User: The target is a PadR N-terminal domain-containing transcription regulator from Actinomycetospora, and the binder is a 67-residue minibinder.

Target: MSTLTTRTRATTPPTGGVRDRERCDTLVLAALASADRDGYGVLERLREGARGTPTPSAQQVFAALHRLARNRLVRRSPADPRAYRLTTTGTRVLAARTSAADAYARALHTLQG

Starting design: MDAWERRVDRTYNEAFARFGRRLEAVGPRNLVGRRRIADDMADELIRLDAIFDREERERRRRRGLPA

Co-folded model of the target and the binder:
Amino acid sequence: MSTLTTRTRATTPPTGGVRDRERCDTLVLAALASADRDGYGVLERLREGARGTPTPSAQQVFAALHRLARNRLVRRSPADPRAYRLTTTGTRVLAARTSAADAYARALHTLQG
Amino acid sequence: MDAWERRVDRTYNEAFARFGRRLEAVGPRNLVGRRRIADDMADELIRLDAIFDREERERRRRRGLPA
């Protein structure tokens, strides 16, 4: 029912993809947990793995990779400079965000009885 | 964020938009075309990284900061 926006909902409709930067960045981190991937590989992994959830657009994936690299959560793979991999910090951030999402899901279920 | 940082972000985001449109145009079945576009994008990002790394080092040098 409600969106991620606050109480005012008279704004422009979403243009598609995943507009929440933190959510998009977290999905990209998750896509890199199983393998080093270039940006296209990340996009394809998200398409395969996020069924039933809106997936980031190509532009959003590339923008997320740029942000994550600047924040040192990902870096270029040593074996392939076109590919990205999680840094140690990136792995920790992903684990923390995964734990928070799990806790939120549990709380929702508990409150529903 | 200063003007240089905003220009860097704009440059990358414009590249992301261009390559995103190319991927949409080639379609999901043309795997060779999609791989070629992905390689072009990666090469462009490597080129931009080199340019902006050099600019960042020059900015630090002008401010008397460590390289």

How does this design sit on the target?

Reply: Every structure and binding outcome here is a computer prediction, with nothing measured. The binder lays two helices against the target. On its first helix, Asp9 reaches the target's His66 and Arg70, while Tyr12, Phe16 and Leu23 cover a helical patch made of the target's Phe62, Ala63 and His66. Its second helix runs from the target's Asp38 and Tyr40, past Phe62, to Pro81 and Arg82 in a loop and Arg76 on a strand.

User: The first candidate changes binder Asp9 to Ser and Ile46 to Lys. Asp9 has a hydrogen bond to target His66 and a salt bridge to Arg70, and Ile46 rests against target Pro81 and Arg82. Does it bind more tightly than the start?

Reply: No, it is predicted to bind far less tightly, and it cannot be reliably placed on the target. Serine gives up a negative charge, and lysine may be repelled by target Arg82, but the two effects cannot be separated.

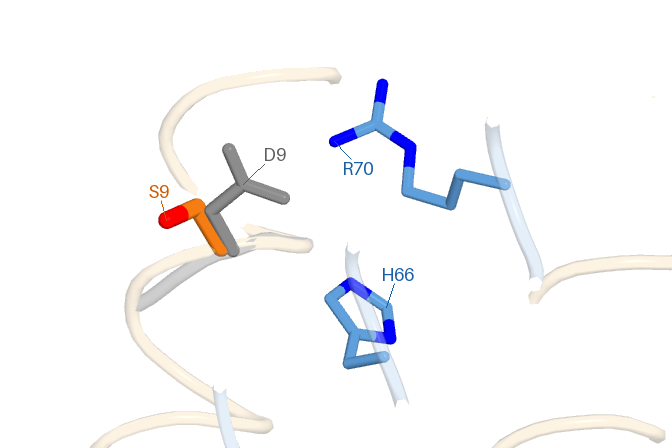
Asp9 to Ser on the earlier pose, with the old side chain gray, the new one orange, and target His66 and Arg70 blue. Throughout, dashed lines are the polar contacts of just the one model drawn; a bond that most other predictions lack is treated as absent in the text.

User: Binder Arg35 forms a salt bridge with target Asp38 and lies against Tyr40. Estimate whether Arg35 to Ala improves, impairs or maintains binding.

Reply: It likely impairs binding severely, and no dependable arrangement emerges. Alanine has neither the charge to pair with the aspartate nor the length to cover the tyrosine ring, which probably explains the loss.

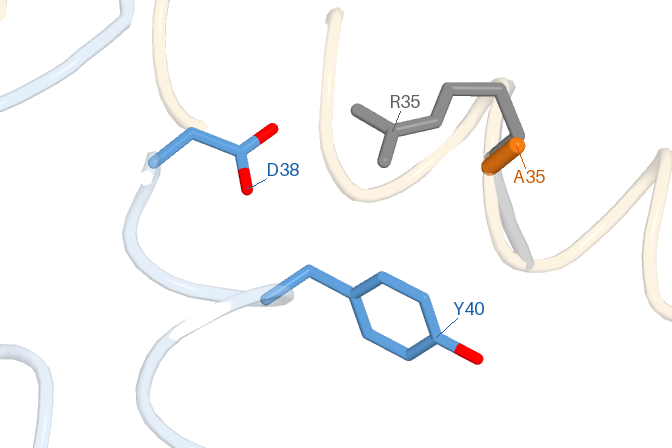
Arg35 to Ala, overlaid on the earlier pose beside target Asp38 and Tyr40.

User: I'm tempted to drop the candidate with binder Arg35 to Tyr and Asp49 to Glu. The old residues pair with target Asp38 and Arg76, respectively. Would I miss a better binder?

Reply: No, drop it; predicted binding falls steeply, and the binder's position is uncertain. Tyrosine offers bulk without positive charge, while glutamate keeps its charge but carries it farther out. Either could be responsible.

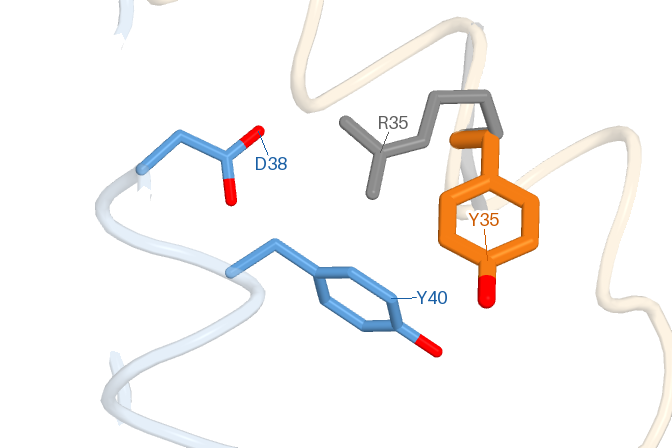
Arg35 to Tyr, set on the earlier pose with target Asp38 and Tyr40.

User: Take binder Asp49 to Ala alone, replacing the partner of target Arg76. Is binding tighter than in the best design so far?

Reply: No, it is expected to be much weaker, with no trustworthy structure for the complex. Alanine cannot form a salt bridge, so the result suggests that this one helps secure the second helix.

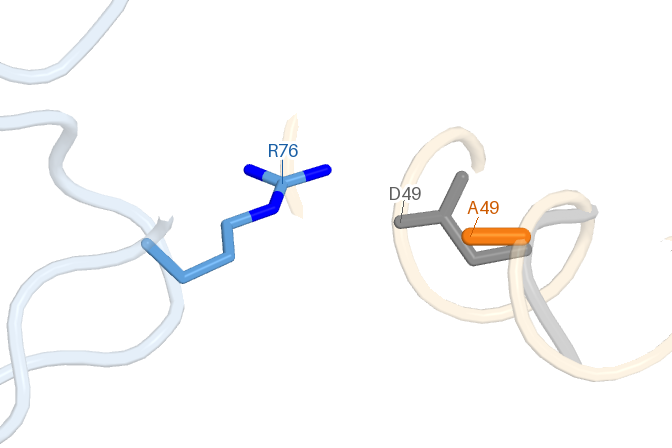
Asp49 to Ala on the earlier pose, next to target Arg76.

User: Binder Glu5, on the first helix, has no consistent contact with the target. What is your estimate for Glu5 to Asp?

Reply: It likely maintains binding. Aspartate just grazes target Arg70, and binder Asp9 loses its hydrogen bond to target His66, apparently at little cost. The start remains the best design so far.

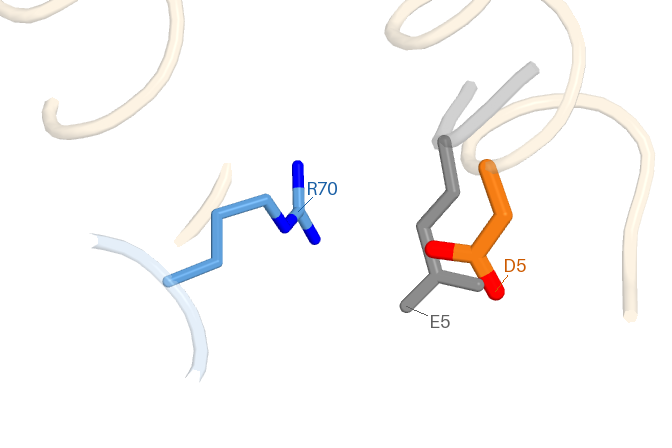
Glu5 to Asp, shown with target Arg70.

User: Next are binder Phe16 to Gly and Leu23 to Gly. Both old residues touch target Phe62, and Phe16 also covers Ala63 and His66. Would skipping this candidate lose a better binder?

Reply: No, modelled binding declines. Gly16 only brushes target Ala58, Gln59 and Phe62, and Gly23 makes no lasting contact. The binder shifts, with its Asp9 leaving target His66 and Arg70 for Arg21. Glycine removes hydrophobic surface and tends to loosen helices, and both effects may contribute.

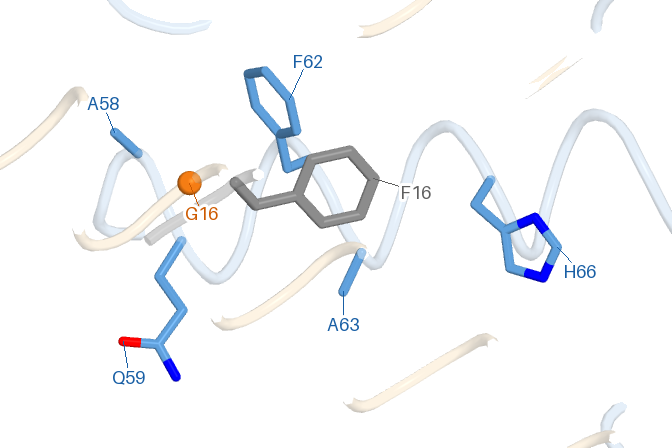
Phe16 to Gly among target Ala58, Gln59, Phe62, Ala63 and His66.

User: Binder Phe19 sits on the first helix without a stable target contact. Does the Phe19 to Leu variant bind more tightly than the best design so far?

Reply: Yes, far more tightly in the prediction. Leu19 settles against target Ala58 and Phe62, although binder Asp9 loses its hydrogen bond to target His66. The smaller, branched side chain seems to fit a hydrophobic spot that the flat ring does not. This mutation is carried forward.

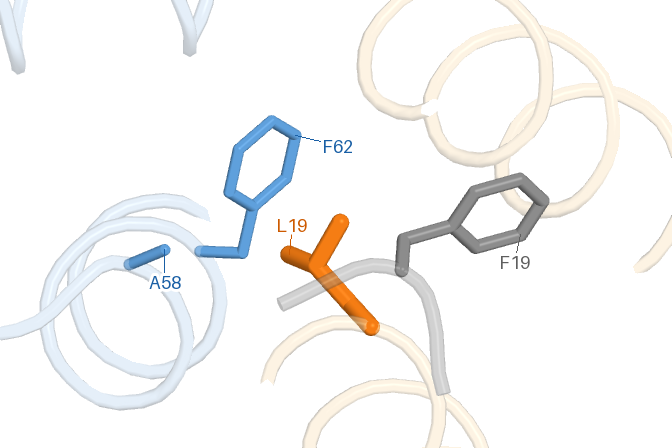
Phe19 to Leu, with target Ala58 and Phe62.

User: In that design, binder Ala42 touches target Arg82, and binder Ile46 touches target Pro81. Do Ala42 to Lys and Ile46 to Ser together improve, impair or maintain binding?

Reply: They likely impair it greatly, leaving no credible binding position. Lysine would bring a long, positive side chain up to an arginine, and serine offers the proline little nonpolar surface. Neither can be blamed alone.

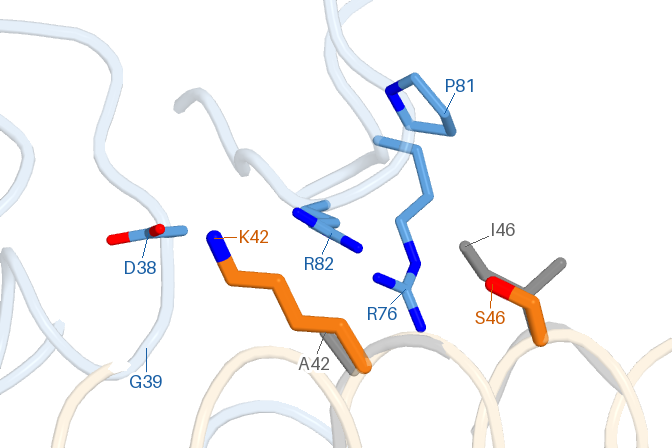
Ala42 to Lys and Ile46 to Ser on the earlier pose, with target Asp38, Gly39, Arg76, Pro81 and Arg82.

User: Binder Leu31 only skims target Tyr40. If I leave out Leu31 to Val, am I missing a better binder?

Reply: No, it is predicted to bind about the same. Valine makes a similarly glancing contact, so this edge of the interface appears to accept either side chain. Leu31 stays.

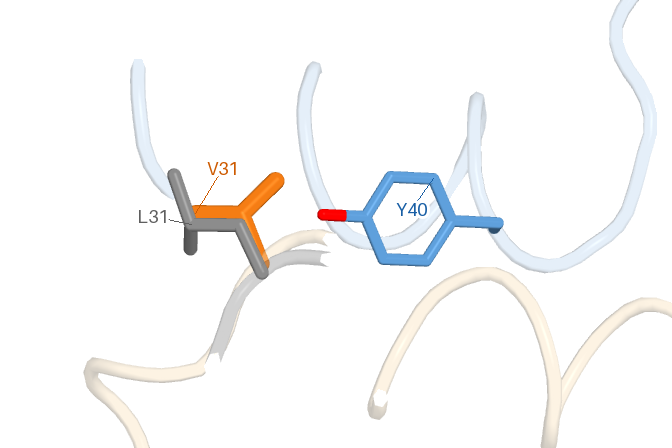
Leu31 to Val near target Tyr40, with the old binder overlaid on the new pose.

User: What about binder Ile46 to Thr, at the contact with target Pro81? Does that tighten binding?

Reply: No, computed binding is far weaker than for the best design so far. Thr46 has no sustained contact, and the binder shifts. Its Arg34 gains contact with target Tyr40, but its Leu45 leaves target Phe62 and its Asp49 parts from target Arg76. Threonine is branched like isoleucine but smaller and polar, so hydrophobic contact here probably holds the neighbouring interactions in place.

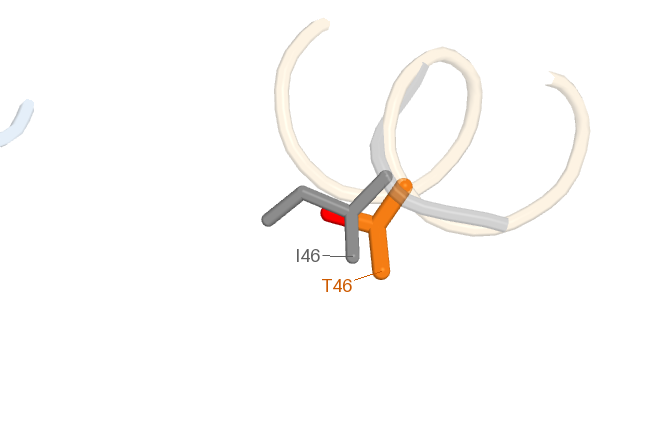
Ile46 to Thr, with the old binder on the new pose and no target residue near enough to draw.

User: Estimate the effect of binder Leu19 to Trp with Ile46 to Tyr. Leu19 lies against target Ala58 and Phe62, and Ile46 against target Pro81.

Reply: The pair likely impairs binding badly. Trp19 only brushes Phe62, and Tyr46 finds no steady partner. The binder moves, its Glu24 pairing with target Arg47 while its Arg35 loses target Asp38 and Tyr40. One or both rings may be too bulky for their sites.

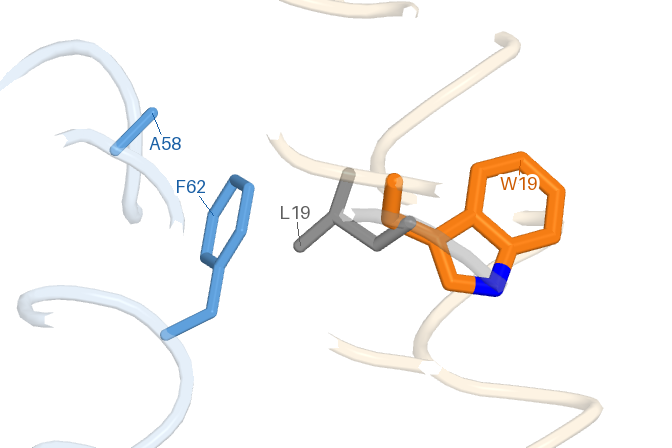
Leu19 to Trp beside target Ala58 and Phe62.

User: Binder Met41, on the second helix, leans on target Phe62. Would dropping Met41 to Leu from the panel cost me a better binder?

Reply: No, expected binding is about level. Leucine keeps the Phe62 contact, and binder Arg34 comes to rest on target Tyr40. One medium-sized hydrophobic side chain seems to stand in for another, and the mutation is not kept.

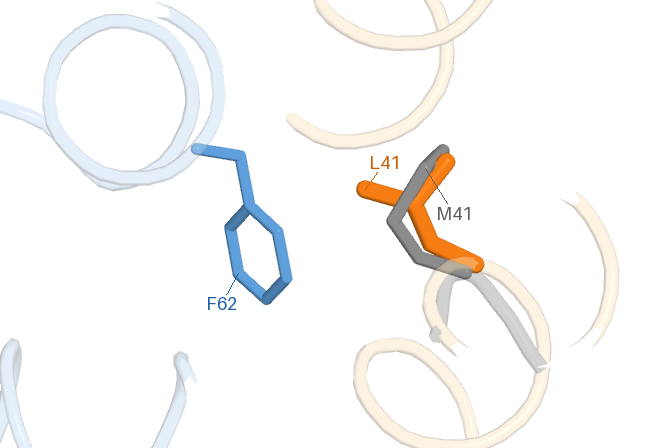
Met41 to Leu, with target Phe62.

User: Another candidate combines binder Val8 to Arg and Ala42 to Ser. Val8 has no regular target contact, and Ala42 touches target Arg82. Does it bind more tightly than the best design so far?

Reply: Yes, it is predicted to, and both mutations are carried forward. Ser42 stays against Arg82, while Arg8 sits near the like charge of target Arg70. Binder Met41 gains target Ala58, but binder Leu19 loses Ala58 and Phe62, and binder Leu45 loses Phe62. These contacts do not explain the gain, and neither mutation can take sole credit.

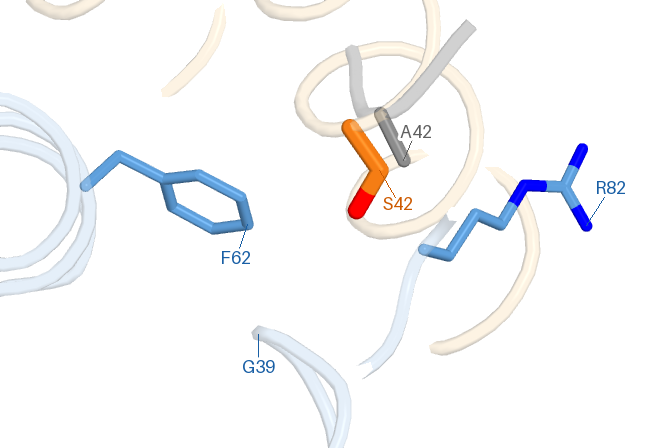
Ala42 to Ser, with target Gly39, Phe62 and Arg82.

User: Binder Tyr12 rests on target His66, and Pro28, in a binder loop, grazes target Arg47. Would Tyr12 to Ser plus Pro28 to Thr improve, impair or maintain binding?

Reply: They likely impair it. Ser12 still touches His66 and adds a hydrogen bond, while Thr28 has no persistent contact. Binder Asp9 and Asn13 gain polar links to target Arg21 and Gln59, but binder Phe16 loses His66 and binder Asp49 loses target Arg76. The new links apparently do not make up for those losses.

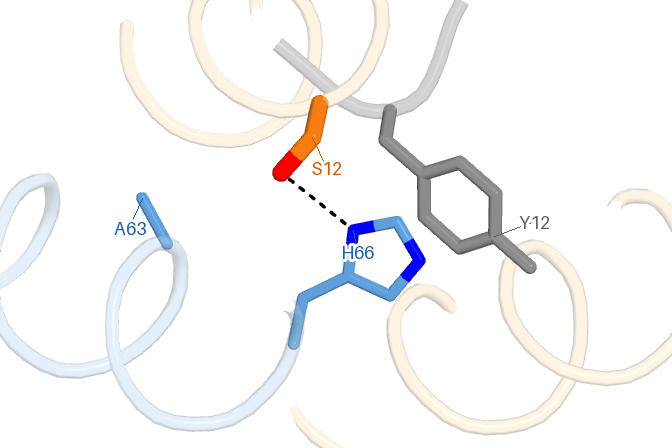
Tyr12 to Ser near target Ala63 and His66.

User: I'm inclined to drop binder Ala17 to Gly with Arg35 to Gly. Ala17 touches target Gln59, and Arg35 holds target Asp38 and Tyr40. Would I overlook a better binder?

Reply: No, drop it; predicted binding declines sharply. Gly17 hardly reaches Gln59, and Gly35 holds neither partner, although binder Leu19 regains target Phe62. Given the alanine result at position 35, losing arginine is a plausible cause, and glycines in both helices may add to it.

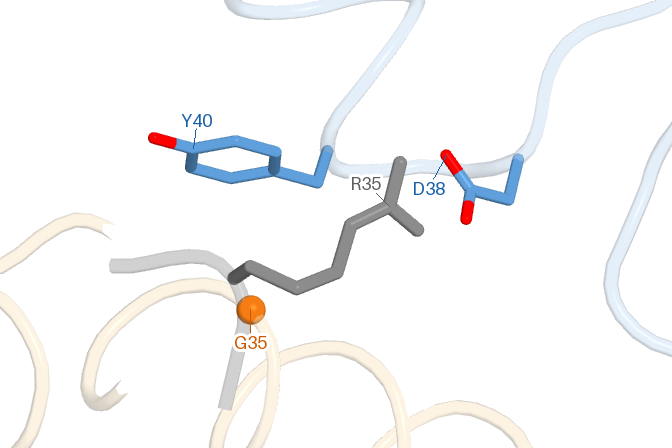
Arg35 to Gly, with target Asp38 and Tyr40.

User: Consider binder Tyr12 to His with Arg35 to Phe. Tyr12 meets target His66, and Arg35 meets target Asp38 and Tyr40. Is this candidate a tighter binder?

Reply: No, it is modelled as far weaker than the best design so far, and its placement is unresolved. Phenylalanine could lie against a tyrosine but cannot pair with an aspartate. That fits the other Arg35 replacements, though His12 may also contribute.

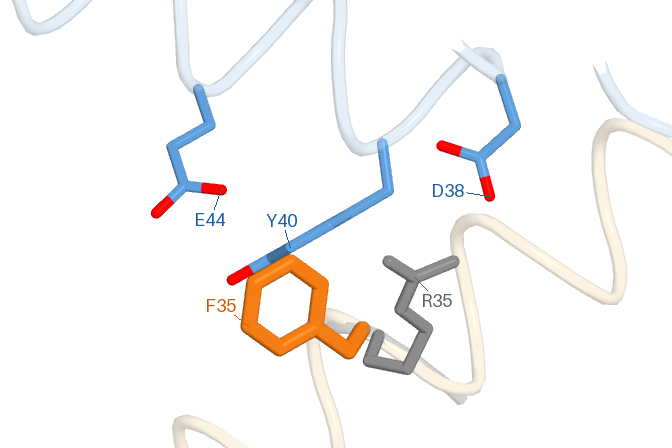
Arg35 to Phe on the earlier pose, with target Asp38, Tyr40 and Glu44.

User: Binder Met41 now touches target Ala58 and Phe62. Estimate whether Met41 to Thr improves, impairs or maintains binding.

Reply: It likely improves binding, and the mutation is kept. Thr41 retains Phe62, while binder Leu19 returns to Ala58 and Phe62 and binder Leu45 returns to Phe62. Threonine is smaller than methionine or leucine, so it may leave its neighbours more room around the target's ring.

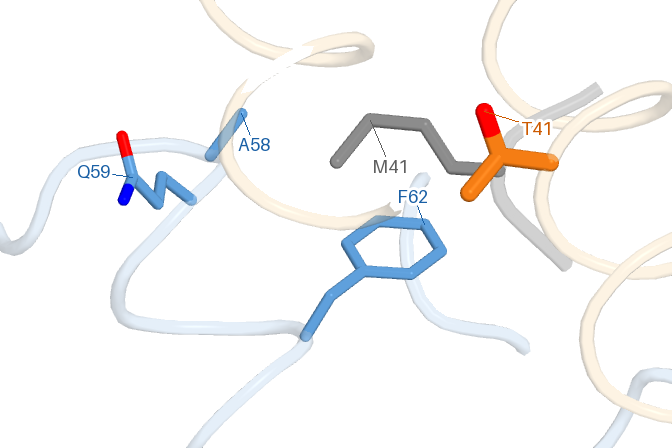
Met41 to Thr, with target Ala58, Gln59 and Phe62.

User: Which design comes out best overall?

Reply: The one carrying Val8 to Arg, Phe19 to Leu, Met41 to Thr and Ala42 to Ser. It is predicted to bind far better than the start, with a confidently modelled interface.

Final design: MDAWERRRDRTYNEAFARLGRRLEAVGPRNLVGRRRIADDTSDELIRLDAIFDREERERRRRRGLPA

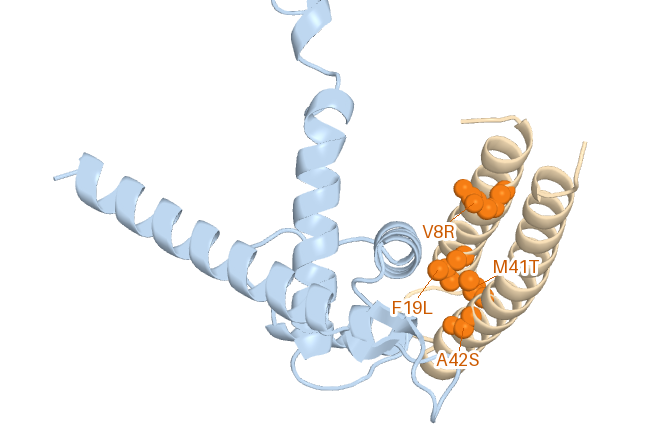
The final complex, with the target pale blue, the binder pale orange and side chains that differ from the start as orange spheres.

User: What does this target want from a binder?

Reply: The predictions favor close nonpolar contact around target Phe62, supplied by binder Phe16, Leu19 and Leu45, with a compact Thr41 among them. Binder Tyr12 covers the nearby target His66, though it is only ever changed alongside another residue.

Along the second helix, they favor arginine at binder position 35, beside target Tyr40 and Asp38. Every candidate replacing it fares far worse, although the final model shows only its Tyr40 contact. They also favor hydrophobic Ile46 against target Pro81 and acidic Asp49 opposite target Arg76. Target Arg82 is met by binder Asp39 and Asp43, neither of which is varied, and by a small residue at position 42.

Conservative changes at binder positions 5 and 31 make little predicted difference. The predictions argue against removing the charge at 35 or 49, or making 46 polar. Less certainly, because the evidence comes from paired mutations, they also argue against lysine at 42, tryptophan at 19 and glycines in the contacting helices.